# Fitting a minibinder to Ktr system potassium uptake protein A

A surface that mixes greasy side chains with charged ones poses a double problem: a binder has to shield the hydrocarbon from water without leaving polar groups short of partners. This site on Ktr system potassium uptake protein A, from Mobiluncus curtisii, is such a surface, with helical leucines and isoleucines lying near acidic residues and serine-bearing loops. No experiments stand behind what follows; structures and binding outcomes alike were computed.

Target sequence: MSIFNTNSVPEPPAHPTGNPQSAVVIGLGRFGLSMATELEASGVEVLGIDCNPEVVQRASALIRHVVRADATDKEALAQLAVDEYACGVVTIGGDLAASILSASALLTLHCPQVWAKASSVEQGEILNQMGITRVFYPESEMGLRAAHQVAQSFEDYIDLGHGFALVINQSGTALLRKDLG

Starting 64-residue minibinder: MSLRALLEAGKLTPEMEAFLREVHRRTRRGYPLEEAKEIFAEVAKENGIPLTDEEINRIFNPPP

Folding the sequences together gives this model.
């Protein structure tokens, strides 16, 4: 028996076509570019796509691979081999039609996972019915997180040392919390 | 009538795709929300898609 054909660790199926840590980010406005930059800093192979040459030029200063293309054009995406990326993320803002068309193109080309930003419930419901992997709502989700942080700021905070703190909320409830810094 | 009614087995119908491509063609970078709604309404009417003003507003309403 050849030990060279097994590494004694079961390989989970990542996806059949390529690098399991790879993403195409379509739409390189503020949110999309920030996401692409953070993904690349985390070791993810990123391809950025935007139809605006000025956006592409700015993005090229921040991430390694950027292409100017119309992501609503299925043939253009096929030429970029988007199905070889583990995930396609649609982060087009301001053009709802382009968002839906680009998501449809990724699905038609069998990109293994398709995530999409939505700016409305109806847009998100359309995307979900198309069968994308996940819809997210960055403004709403950040608003909820920010509200939680503001509410926490009204709590009294007593540092006990050794990585722990006593937290007293406005109702007088005291909680012991691990303080990691 | 909801735009979702123009999906068929989770795919864009030819009518929905034609509608969205015309909306996209007219959309300019930096257009305010009300102009985006007006484009949507005009193209829907031209393509015989029966969208009410309320349905168009829902398409552009942020989630609660």

At the start, binder L3 and L7 lay against the target's I126, Q129 and M130, while binder R4 paired with target E122 and E125. The binder's first helix covered target A97, I100 and L101, and its tail reached target S120 and V121. Each trial made one or more swaps in the template, meaning the best design so far.

## Trial 1: P63→R

Binder P63, which rested on target S120 and V121, became arginine. The variant was predicted to bind more weakly, and the template stayed. R63 found no lasting partner, so a compact, rigid ring had probably served the tail better than a long, mobile side chain.

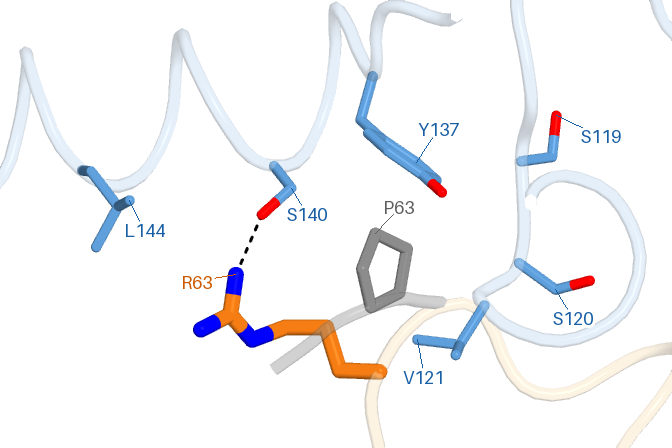
P63→R near target S120 and V121, with the old side chain gray, the new one orange and target residues blue. The close-ups each come from a single predicted structure, whose polar contacts are dashed; the text counts only contacts that most of the models share.

## Trial 2: L12→Y

Tyrosine replaced binder L12, a loop residue touching target S104. This swap was predicted to be damaging and was dropped. No reliable binding arrangement emerged, so it is only a guess that the larger ring fitted poorly.

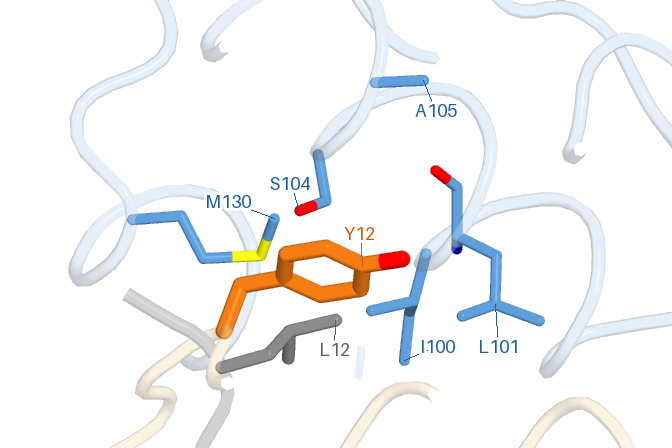
L12→Y laid onto the template's pose, near target I100, S104 and M130.

## Trial 3: N61→D

Binder N61 only grazed target S119, S120 and V121, and aspartate gave it a negative charge at similar size. The design was predicted to bind more tightly and became the template. D61 still skimmed that loop, but binder P64 gained a backbone hydrogen bond to target S140, while binder I59 left target E122. The benefit may have come from resettling the tail.

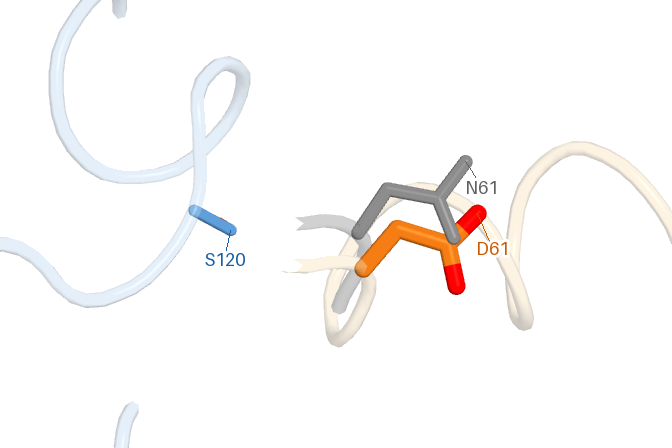
N61→D beside target S120.

## Trial 4: A9→R

Binder A9, a loop residue with no regular target contact, became arginine. The swap was predicted to be advantageous, and it joined D61 in the template. R9 had no consistent partner either, leaving the gain unexplained by contacts.

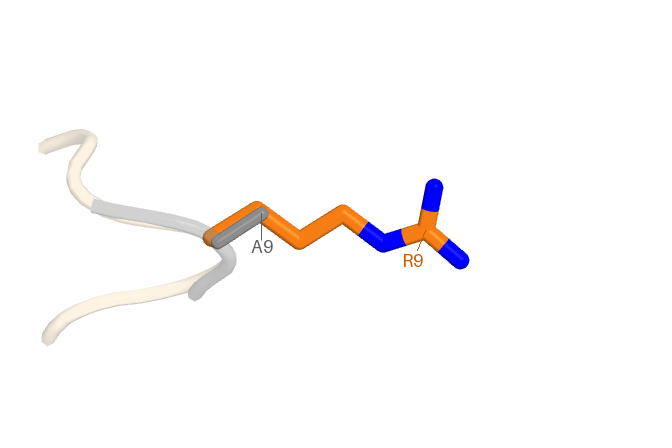
A9→R, with no target residue near enough to draw.

## Trial 5: L7→F, L33→E and D61→A

Binder L7 touched target I126, Q129 and M130, binder L33 had no lasting contact, and binder D61 shared a backbone hydrogen bond with target V121. With all three swapped, binding was predicted to be weaker, so none was kept.

F7 reached target I100 along with I126 and M130, and binder G10 gained a backbone bond to target M130. E33 merely brushed target G94, A61 lost the V121 bond, and binder R29 lost its salt bridge to target D50. No single swap could be blamed.

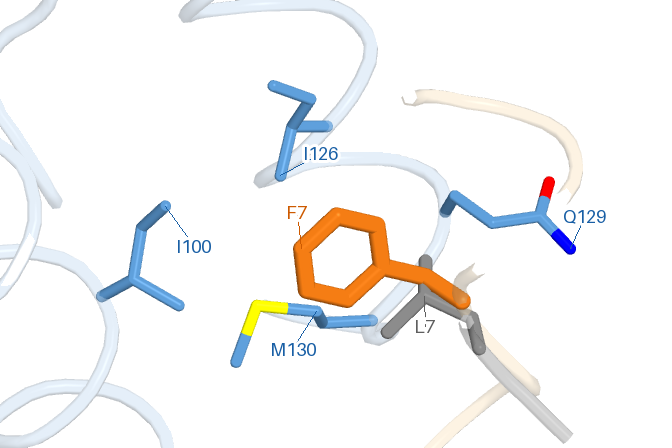
L7→F among target I100, I126, Q129 and M130.

## Trial 6: E8→A

Binder E8, which had no settled contact with the target, was trimmed to alanine. The change was predicted to be damaging, and glutamate stayed. A8 also lacked a partner, so the contacts offered no reason.

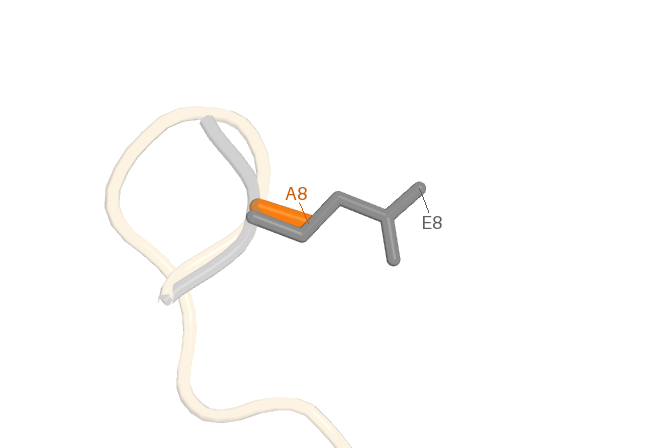
E8→A, with no target residue within drawing range.

## Trial 7: S2→T, R29→N and P63→Q

In the binder, S2 grazed target E122, R29 formed a salt bridge with target D50, and P63 lay on target S120, Y137 and S140. Swapping all three gave a design predicted to bind more weakly, which was set aside.

Neither T2 nor N29 held on to the target. Q63 made a backbone hydrogen bond with target S119 and touched S120, V121 and Y137, but binder H24, T27 and D61 also lost contacts. These scattered losses may have outweighed the gains.

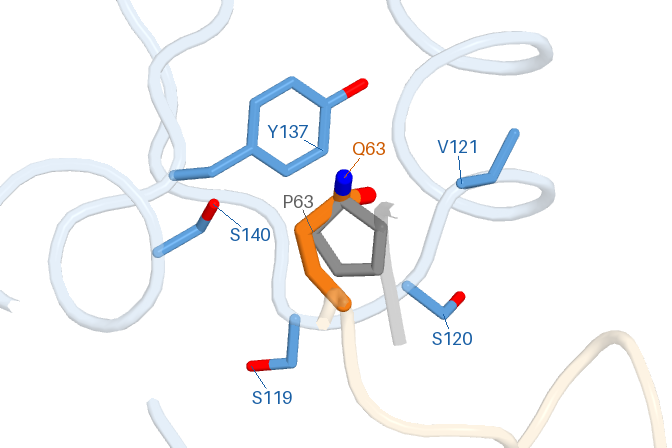
P63→Q near target S119, S120, V121 and Y137.

## Trial 8: T27→Q

Binder T27, in the loop after the first helix, leaned on target D95 and was lengthened to glutamine. The variant was predicted to bind far more weakly and was discarded. Q27 still leaned on D95 without adding a hydrogen bond of its own, and binder R29 lost target D50. The longer side chain may have disturbed this loop in this template.

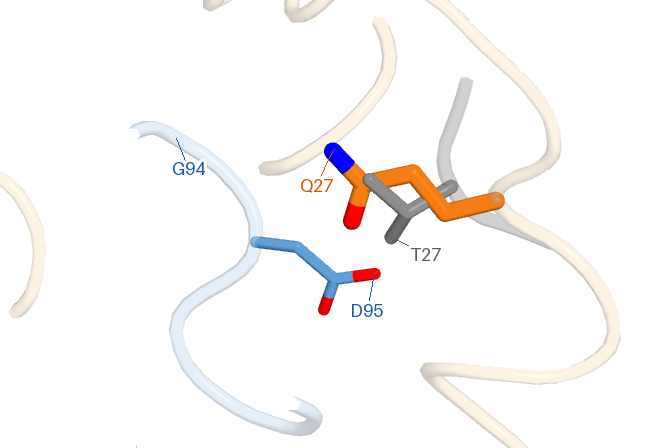
T27→Q beside target G94 and D95.

## Trial 9: L3→F, L7→F and T27→Q

Binder L3 touched target I126, binder L7 touched target I126, Q129 and M130, and binder T27 touched target D95. Together, the swaps were predicted to be advantageous, and all three entered the template.

F3 stayed on target I126, F7 spanned I100, I126 and M130, and Q27 now hydrogen-bonded to the backbone of target G94. Binder G10 and R58 gained backbone bonds to target M130 and S120, respectively, although binder D61 lost its bond to V121. The rings plausibly covered the greasy patch more fully. Still, F7 and Q27 had each appeared in a losing design, so the credit belonged to the combination.

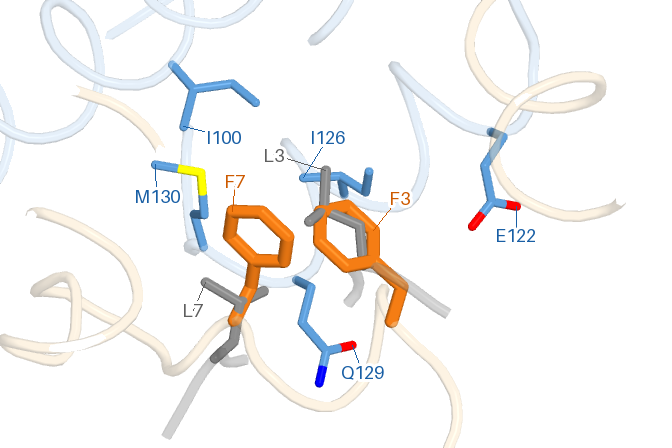
L3→F and L7→F near target I100, I126 and M130.

## Trial 10: R58→A

Binder R58, in the third helix, packed against target E122, formed a salt bridge with it, and bonded through its backbone to target S120. Alanine was predicted to be tolerated, with about the same binding, and the template was unchanged. A58 kept the packing and the backbone bond, suggesting that the salt bridge had added little.

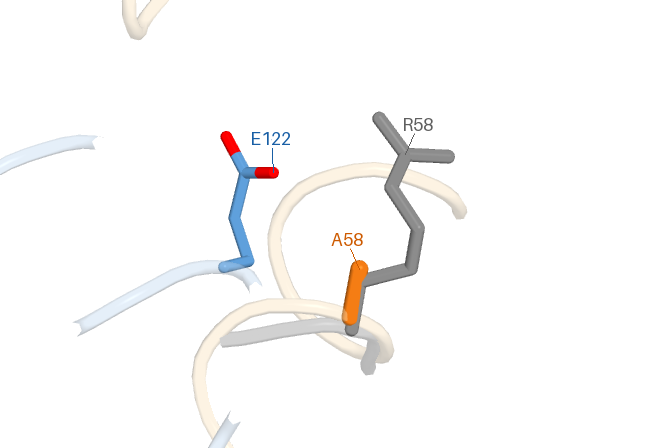
R58→A beside target E122.

## Trial 11: F7→Y

Tyrosine added a hydroxyl to binder F7, which sat against target I100, I126 and M130. Predicted binding became far weaker, so phenylalanine remained. The variant had no dependable pose to inspect, but pushing a polar hydroxyl into nonpolar surroundings would be a plausible cost.

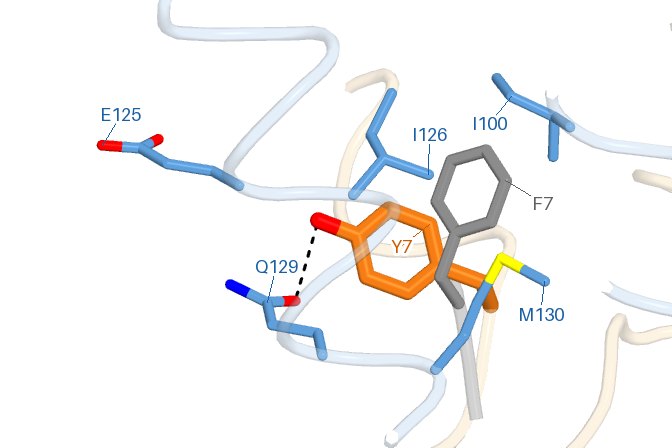
F7→Y near target I100, I126 and M130.

## Trial 12: E8→Y, L12→W and L20→M

Binder E8 brushed target Q129 and M130, binder L12 touched target S104, and binder L20 covered target A97, I100 and L101. This set of swaps was predicted to be severely damaging and was not kept.

Y8 had no stable contact, W12 spread onto target I100, I126 and M130, and M20 added target L96. The binder shifted, and its R4 lost the salt bridge to target E122 and its packing on E125 and I126. Extra bulk may have displaced the binder, though no swap was isolated.

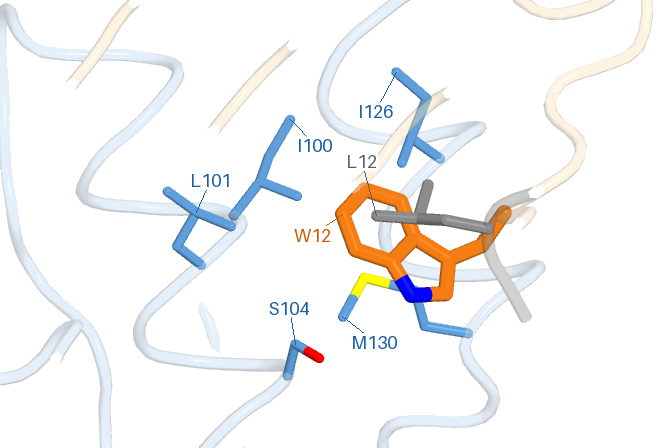
L12→W near target I100, S104, I126 and M130, with the old binder laid onto the new pose.

## Trial 13: E55→D, R58→A and D61→A

Binder E55 had no regular partner, binder R58 engaged target S120 and E122, and binder D61 skimmed target S119 and S120. The triple swap was predicted to leave binding essentially unchanged, and the template stood. D55 stayed unpaired, A58 lost only the salt bridge, and A61 still skimmed the loop. New contacts from the binder's terminal prolines may have offset any loss.

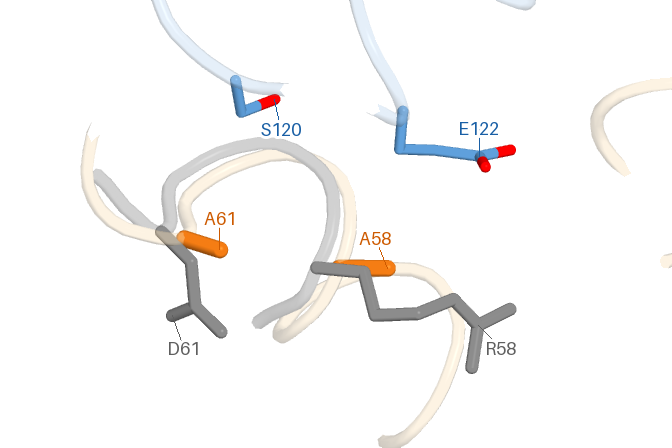
R58→A and D61→A near target S120 and E122.

## Trial 14: Q27→N

Binder Q27, hydrogen-bonded to the target's G94 backbone and resting on D95, was shortened to asparagine. The swap was predicted to be tolerated but brought no gain, so glutamine stayed. N27 only just reached those residues, implying that the hydrogen bond was not essential.

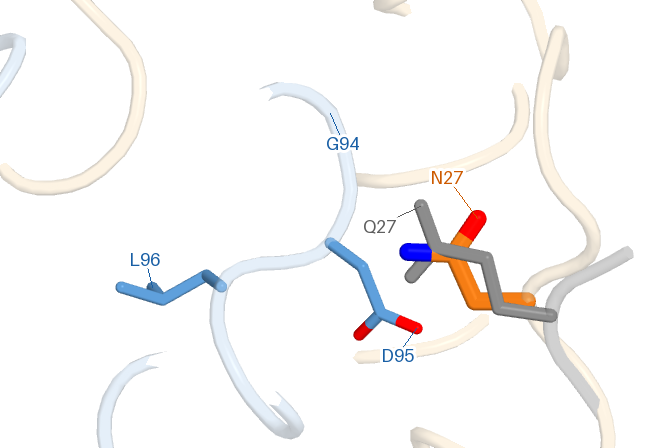
Q27→N near target G94, D95 and L96.

## Trial 15: G10→L

Leucine replaced binder G10, whose backbone hydrogen-bonded to that of target M130. The design was predicted to bind much more weakly and was rejected. L10 made no lasting contact, and binder L12, F40 and R58 lost contacts with target S104, L96 and S120, respectively. Glycine can adopt backbone angles that strain leucine, and this loop probably needed them.

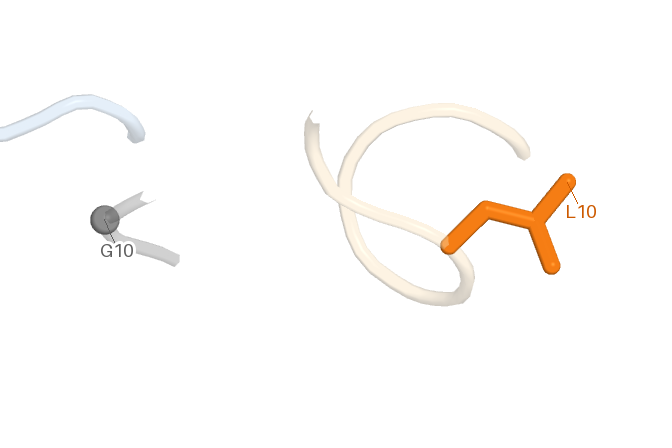
G10→L with the old binder laid onto the new pose, and no target residue close enough to draw.

## What this target wants

The best design came from trial 9 and carried L3→F, L7→F, A9→R, T27→Q and N61→D. It was predicted to bind far more tightly than the start, with a confidently modelled interface.

Final sequence: MSFRALFERGKLTPEMEAFLREVHRRQRRGYPLEEAKEIFAEVAKENGIPLTDEEINRIFDPPP

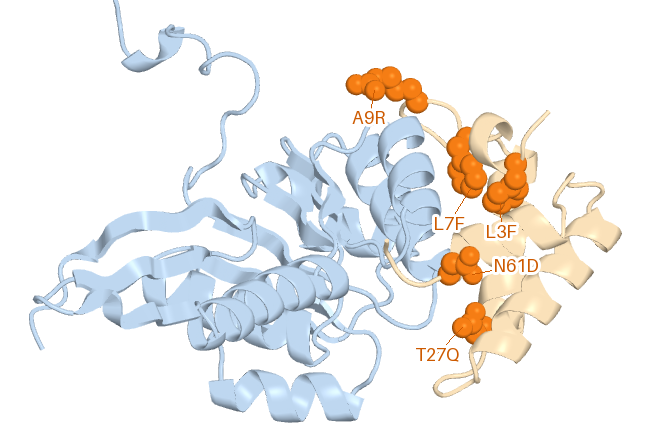
The final complex, with the target pale blue, the binder pale orange and side chains that differ from the start as orange spheres.

The predictions favor nonpolar cover for target I100, I126 and M130, supplied by binder F3 and F7, with glycine at binder position 10 and leucine at 12. Binder L20, V23 and F40 extend that cover across target L96, A97 and L101. Around it, binder R4 pairs with target E122, binder R21 and H24 hydrogen-bond to target T72 and D95, and binder I59 bonds through its backbone to target S120 and Q123, although none of these supporting residues was swapped alone.

The predictions also favor binder P63 and, for unclear reasons, E8 and R9. Binder position 58 did not need its charge, position 61 accepted alanine alongside other swaps, and glutamine at 27 was favored only in company with the phenylalanines. The changes to avoid are a ring hydroxyl at binder position 7, leucine at 10, large aromatics at 12 and arginine at 63.